How does a small protein hold on to a surface that is partly greasy and partly charged? Nonpolar side chains gain from being hidden from water, while charged and polar groups pay for burial unless they find a partner. The site considered here, on an enoyl-CoA hydratase/isomerase from Gammaproteobacteria, mixes both kinds across a helix and its neighbouring strands and loops.

The target sequence, which may be one domain of the protein, is: MTDTIQFNVRGSVAEITLNNPAKHNSLGKTELDALAICLKAVANDAGFRVLVIKGAGDKTFCGGASLVDLRSGAITGDDFQAVTDLISSLKIPTVAALNGSVFGGGAELALSCDFRIGCAGMILRVPPATMGLCYPISGICTFVRKLGPTLSKRLLLAAEKLEDGELLSLGFLDHLVLPAEFELTVDRYADQLAANAPLSVQGMKQIVDQIMNGELDHKWAQAIADQCWNSADLQEGLAAQKDKRTPVFNGA

The starting design, a 68-residue minibinder, is: SRRKRKEEQLKITLSVAGVPINEEVRRAAAAAAAGDISDEVLEQIIEDNKGPKSNERFLRIALKLLNE

A model of the two together, with the target as the first chain:
Amino acid sequence: MTDTIQFNVRGSVAEITLNNPAKHNSLGKTELDALAICLKAVANDAGFRVLVIKGAGDKTFCGGASLVDLRSGAITGDDFQAVTDLISSLKIPTVAALNGSVFGGGAELALSCDFRIGCAGMILRVPPATMGLCYPISGICTFVRKLGPTLSKRLLLAAEKLEDGELLSLGFLDHLVLPAEFELTVDRYADQLAANAPLSVQGMKQIVDQIMNGELDHKWAQAIADQCWNSADLQEGLAAQKDKRTPVFNGA
Amino acid sequence: SRRKRKEEQLKITLSVAGVPINEEVRRAAAAAAAGDISDEVLEQIIEDNKGPKSNERFLRIALKLLNE
Repeated sequence: MTDTIQFNVRGSVAEITLNNPAKHNSLGKTELDALAICLKAVANDAGFRVLVIKGAGDKTFCGGASLVDLRSGAITGDDFQAVTDLISSLKIPTVAALNGSVFGGGAELALSCDFRIGCAGMILRVPPATMGLCYPISGICTFVRKLGPTLSKRLLLAAEKLEDGELLSLGFLDHLVLPAEFELTVDRYADQLAANAPLSVQGMKQIVDQIMNGELDHKWAQAIADQCWNSADLQEGLAAQKDKRTPVFNGA
Repeated sequence: SRRKRKEEQLKITLSVAGVPINEEVRRAAAAAAAGDISDEVLEQIIEDNKGPKSNERFLRIALKLLNE
């Protein structure tokens, strides 16, 4: 059993590392099973406030599903979708730390996170049309919801190679930094998300996601807003502002 | 098979948790998946083989979820 998926904890920040750089951090059956186990553990531990998904090495974040395992039938597109669904359904914010380039299903994985921080020199390409393959429908939905139809057609129909600066200007990346600053930038972004009020962060994430999916339940959303209004964390936030100090939120 | 799938998932869980996957641990995972040893015996074997890098928090939650 290899350690191709690693799980680490840094306070309330959970960190998953894709660690198969010789295979461009591609995801076969073992990796998808390990990811599902990690994501379910994160979902069931109220102590986590942020998830970071990282890639090992300096070349590639994720090359997508293992072609060997797809050809052999060890995995299917449904197996890959189960993992991206687990990521997108997390109540805590998720950060894709894009240490390098993103290919195929790796782009879908990154888009399943709430935030994407890129490292200078990275590229994105989604080339199924160059092989005669229709990308899985659920993934196409994710591309269109996150990027809109125009950019999705550039990626899926034309198989365009998009470079780091363009990825930032088009809104795929939230931040783009030099390699020397990458780890610190990711850690600081995750730490700020973890320091924000959990009821507020997690509540608004769920509301944003329901709106994006056309599924907003207004009574449910108002109950979340009311919970935050009546929270001890709001009182801490107001007191900290008055006292000109950093608030400490307990998630209540 | 269900037994083989449970054995595989248990080994993955232990590996992610940072428990060294030596021969004793491998046999324990297979035996636990087969129902040949109790949860208490499995837990003792894991405890005997944990190191300082083992993730206790993850291990506890992930093993609980696997048994559901």

Every structure and outcome that follows is a model's prediction, and none has been tested at the bench.

At the start, the binder's first helix lays I12 against the target's A34 and I37, and V16 against F7 and C38. From the binder's fourth helix, F58 sits among the target's F7, I37, C38 and A41, while R57 forms a salt bridge with D45 and rests on F48. Further along that helix, I61 meets the target's A41, and L65 meets K40 and N44. Each variant mutates the best design so far, the baseline, and is compared with it.

Does I61T increase binding to the target, decrease it, or leave it unchanged? It increases predicted binding. Isoleucine at this fourth-helix position touches only the target's A41, whereas threonine also reaches N44. Elsewhere, the binder's S15 picks up the target's M1, and its V16 loses C38. A smaller, partly polar side chain plausibly suits this border between an alanine and an asparagine. The variant becomes the baseline.

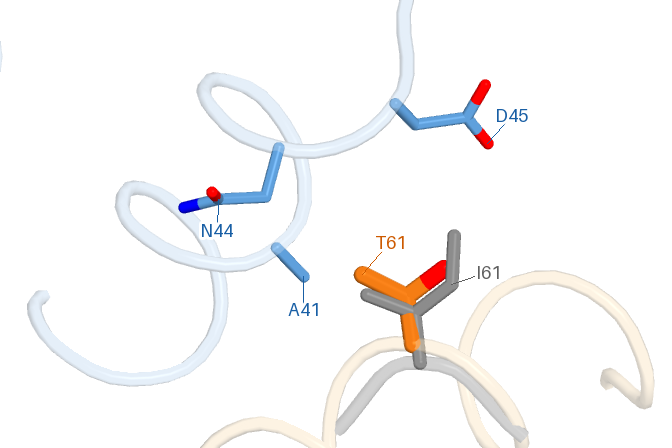
I61T is shown with the target's A41, N44 and D45, with the old side chain in gray, the new one in orange and target residues in blue. Throughout, dashed lines are the polar contacts of just the one model drawn; only those that persist from model to model count as bonds in the text.

Which direction does the affinity move with Q9L? Upward, by prediction. Glutamine in the first helix only grazes the target's I37, but leucine settles against both I37 and D33, probably covering nonpolar surface better. The binder's R5 also gains a salt bridge with D33, although like charges draw together too: the binder's R5 nears the target's K29, and its E8 nears D33. The mutation is kept.

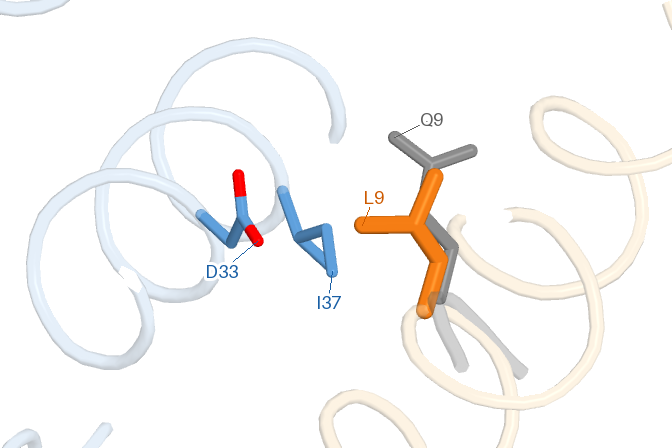
Q9L is shown beside the target's D33 and I37.

How is binding affected by T61L? Negatively, and the predicted loss is large. Leucine retains threonine's contacts with the target's A41 and N44 and extends to D45. Touching more is not necessarily fitting better: a bulky nonpolar group may crowd this polar edge, or shield from water the aspartate that pairs with the binder's R57. Threonine stays.

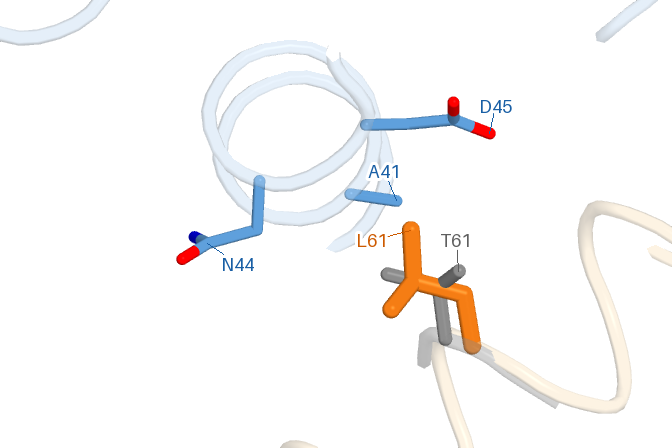
T61L is shown with the target's A41, N44 and D45.

Is I12K/N55I/R57L beneficial, detrimental or neutral? Severely detrimental in the prediction, which no longer places the binder reliably. In the baseline, the binder's I12 lies across the target's T30, D33, A34 and I37, its loop residue N55 brushes F7 and V9, and R57 pairs with D45. The variant puts a charge into a largely nonpolar contact and removes the charge from a salt bridge. Either could be costly, but the mutations arrive together, so none can be singled out. All are dropped.

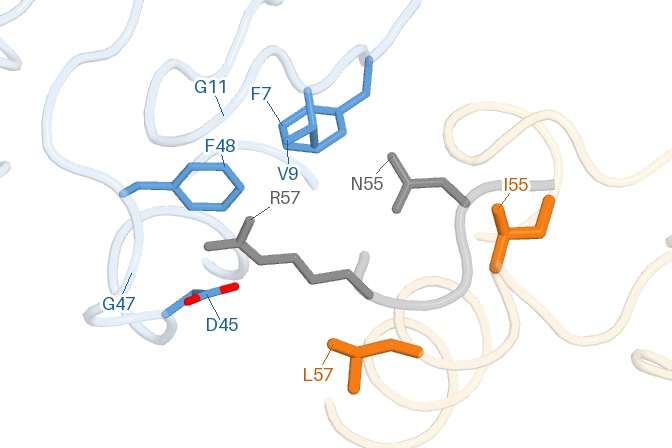
R57L/N55I is shown near the target's F7, V9, G11, D45, G47 and F48, with the variant laid onto the earlier design's pose.

After A62L, does the binder hold the target more or less avidly? Far less avidly, the model suggests. The alanine, in the fourth helix, only just reaches the target's I37, and with leucine there is no trustworthy bound arrangement to inspect. A light contact need not mean spare room; the larger side chain may push against the target or disturb the binder's own packing. Alanine remains.

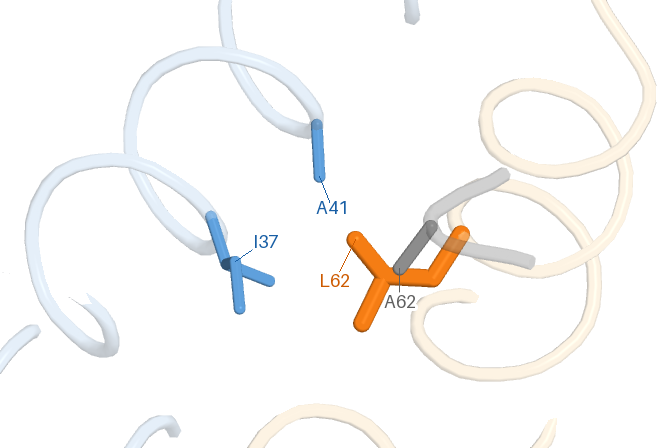
A62L is shown with the target's I37 and A41.

Would you class binding with F58H as increased, decreased or unchanged? Sharply decreased, as computed, and the binder's position becomes uncertain. The phenylalanine occupies the nonpolar patch formed by the target's F7, I37, C38 and A41. Histidine is also a flat ring, but it is smaller, and its nitrogens need hydrogen-bond partners that this patch probably cannot supply. The baseline keeps F58.

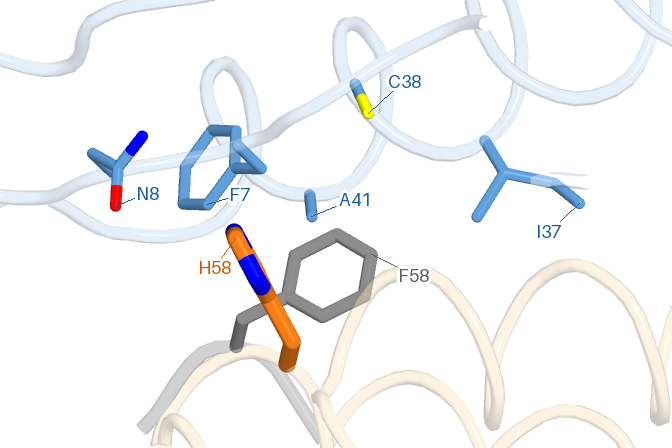
F58H is shown among the target's F7, N8, I37, C38 and A41, with the variant laid onto the earlier design's pose.

Which way does R57Y send the affinity? Steeply downward, in the prediction. Arginine offers a positive tip to the target's D45 and a long stem to lie against F48. Tyrosine might seem a natural neighbour for F48, yet the model finds no dependable way to dock this variant. The missing charge is a likely cause, and the mutation is discarded.

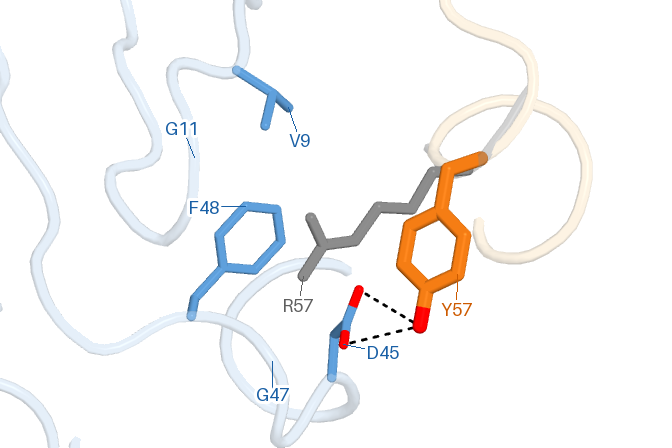
R57Y is shown near the target's V9, G11, D45, G47 and F48.

What does R57H do to binding? It is predicted to weaken it greatly. Histidine does touch the target's D45 and forms a hydrogen bond with it, but the salt bridge and the contact with F48 are gone. A short, mostly neutral hydrogen-bonding group apparently cannot replace arginine's charge and reach. Arginine stays.

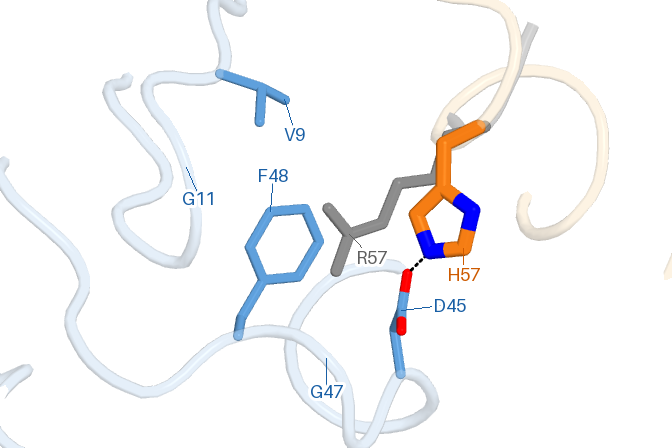
R57H is shown with the target's V9, G11, D45, G47 and F48.

Which label fits R5A/R57Y/F58Q: beneficial, detrimental or neutral? Strongly detrimental, by computation, with no reliable placement of the binder. The variant removes the arginines that pair with the target's D33 and D45, and puts a polar amide where F58 meets the nonpolar patch. R57Y already produces a large predicted loss alone, so this result says little about the separate costs of R5A or F58Q. The baseline stands.

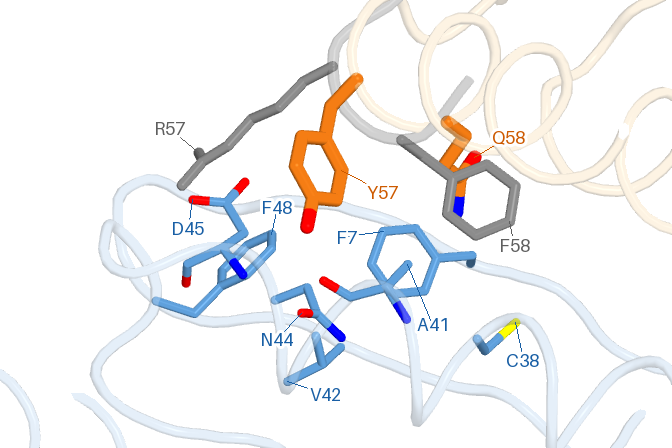
R57Y/F58Q is shown near the target's F7, C38, A41, V42, N44, D45 and F48, with the variant laid onto the earlier design's pose.

With N55H, is the target bound more or less avidly? Less avidly, the prediction says. The loop asparagine only skims the target's F7 and V9, whereas histidine lies against F7 and N8 and hydrogen-bonds to the F7 backbone. The binder's V16 also gains contact with F7, and its R57 presses against D45. However, I12 loses the target's D33 and F58 loses I37, so the new contacts may come at the price of seating the helices less well. N55 is retained.

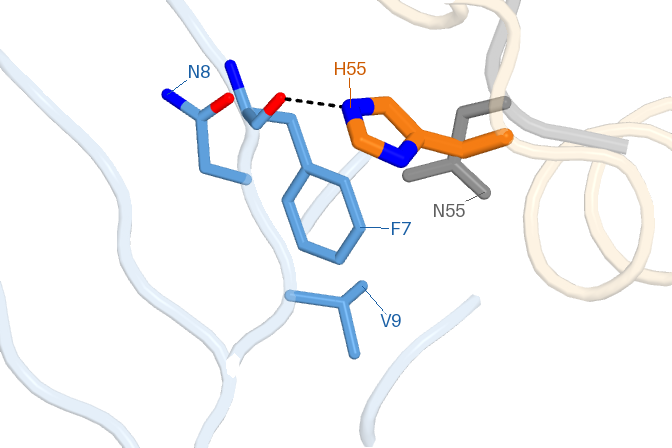
N55H is shown beside the target's F7, N8 and V9.

Does L9I raise binding, lower it, or leave it as it is? Predicted binding is essentially unchanged. Isoleucine touches the target's D33 and I37, just as leucine does. The two have the same size and differ in branching, which suggests that this position cares more about nonpolar bulk than exact shape. The baseline keeps leucine.

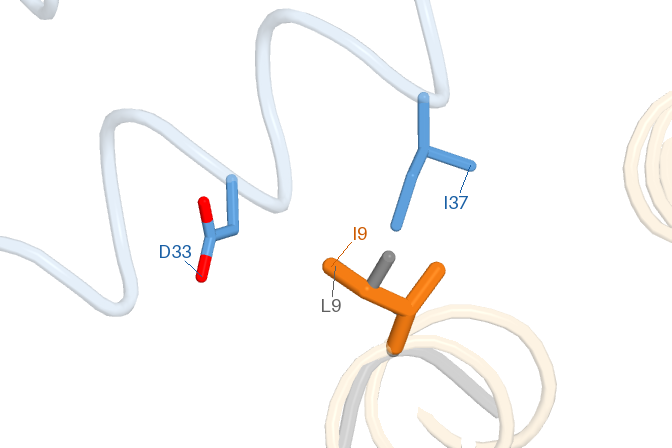
L9I is shown with the target's D33 and I37.

Where does the affinity go with T61Q? Downward, according to the model. Glutamine preserves the contacts with the target's A41 and N44 and adds a hydrogen bond to the N44 backbone, yet that does not pay. Isoleucine, leucine and glutamine are all larger than threonine and all fare worse here, so compactness seems to matter and polarity alone is insufficient. T61 stays.

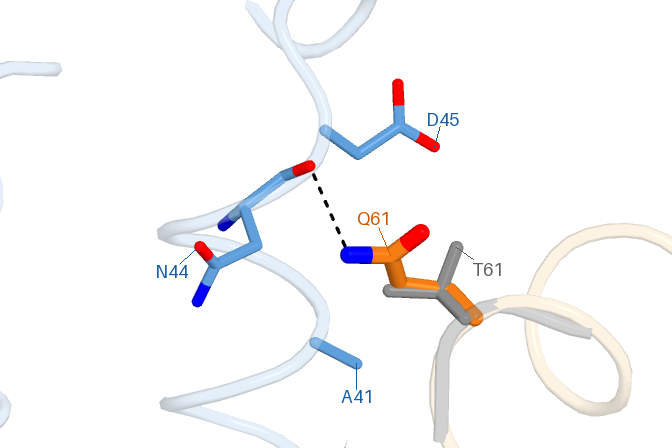
T61Q is shown with the target's A41, N44 and D45.

How does binding respond to K11L/A17G/N22T? Positively, in the prediction. None of the original residues touches the target consistently. Afterwards, L11 in the first helix lies against the target's M1, while G17 in that helix and T22 in a loop still make no lasting contact. The binder's E8 also stops sitting close to the like-charged D33 of the target. A leucine against a methionine and less repulsion could both help, but no single mutation can take the credit. All three enter the baseline.

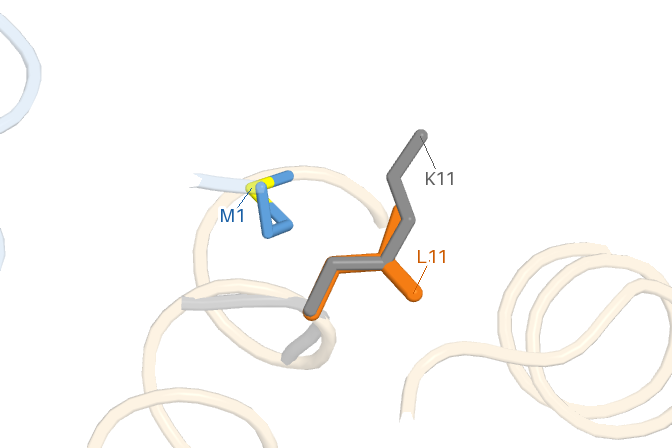
K11L is shown beside the target's M1.

Would you call S54T beneficial, detrimental or neutral? Beneficial, as computed. Neither serine nor threonine at this binder loop position makes a persistent contact with the target, so the contacts do not explain the gain. Threonine's branched side chain might steady the loop leading into the fourth helix, but that is conjecture. The mutation is carried forward.

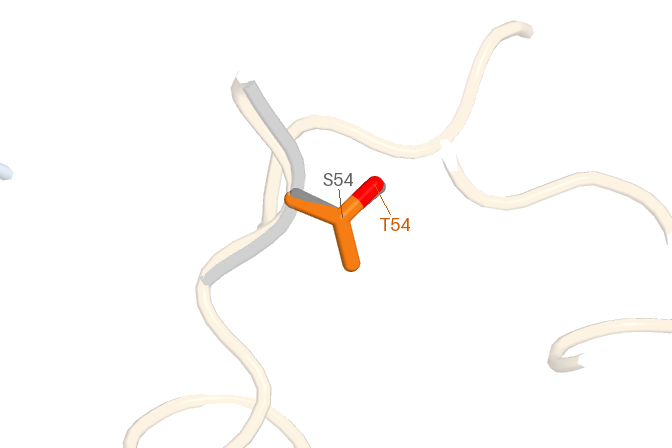
S54T is shown with no target residue close enough to be drawn.

After R57F, does the binder grip more or less avidly? Much less avidly, the model indicates. Phenylalanine rests against the target's D45 with no charge to offer it, and the contact with F48 disappears. The effect spreads: the binder's L11 loses the target's M1, F58 loses I37 and T61 loses N44. With tyrosine, histidine and phenylalanine each faring badly, arginine's charge and flexible length appear to help seat the whole binder. R57 remains.

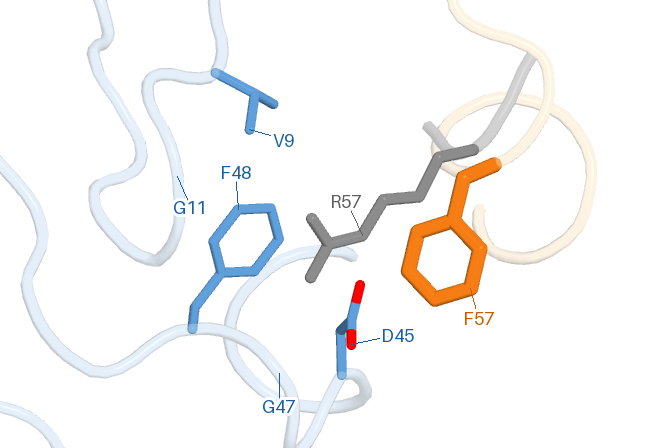
R57F is shown with the target's V9, G11, D45, G47 and F48.

Is binding increased, decreased or unchanged with K4R? About unchanged, by prediction. The mutation preserves a positive charge in the first helix, and neither side chain engages the target steadily. The binder's L11 loses its contact with the target's M1 at no evident cost, which hints that this contact is dispensable. The baseline keeps lysine.

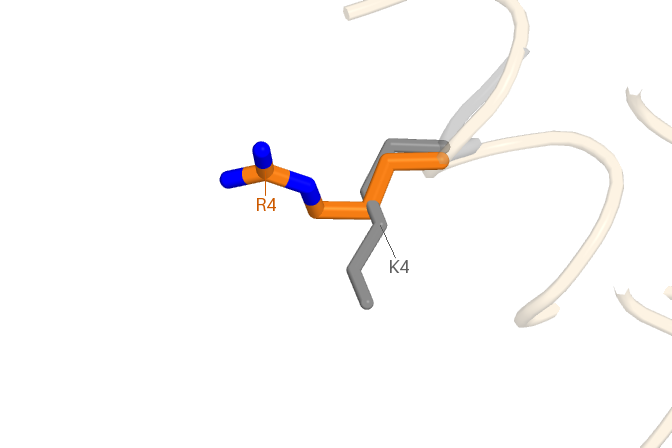
K4R is shown with no target residue near enough to be drawn.

The best design overall therefore carries Q9L/K11L/A17G/N22T/S54T/I61T. It is predicted to bind far better than the start, and its interface is modelled with confidence.

Its sequence is: SRRKRKEELLLITLSVGGVPITEEVRRAAAAAAAGDISDEVLEQIIEDNKGPKTNERFLRTALKLLNE

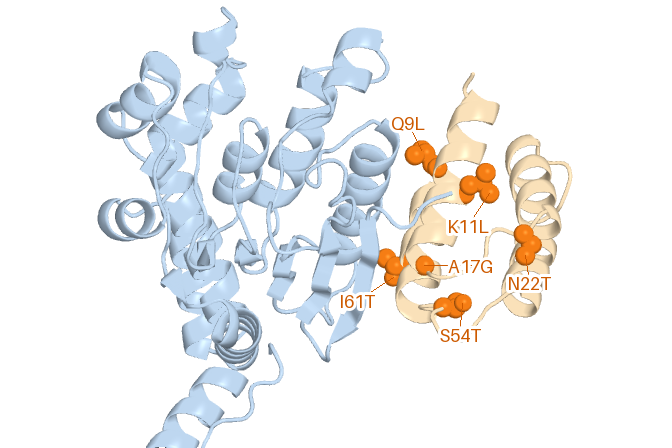
The whole final complex is shown with the target in pale blue, the binder in pale orange and the side chains that differ from the start as orange spheres.

So what does this target want from a binder? The predictions favor a large nonpolar ring at binder position 58, against the target's F7, I37, C38 and A41, and an arginine at 57 that pairs with D45 while lying on F48. They favor a compact threonine at 61, beside A41 and N44, and leucine or isoleucine at 9, near D33.

The final model also has the binder's I12 spanning the target's M1, T30, D33, A34 and I37, with T13 on I37, R5 paired with D33, and L65 on K40 and N44. The binder's L11, S15 and I21 gather around the target's M1. None of these positions is mutated on its own, so their individual worth is less certain. Away from the contacts, threonine is favored over serine at 54.

The predictions argue against trading arginine 57 for a ring, making 58 polar, enlarging 61 or 62, and placing histidine at 55. They also caution against judging a side chain by its new hydrogen bond, since at 55, 57 and 61 such a bond comes with weaker predicted binding.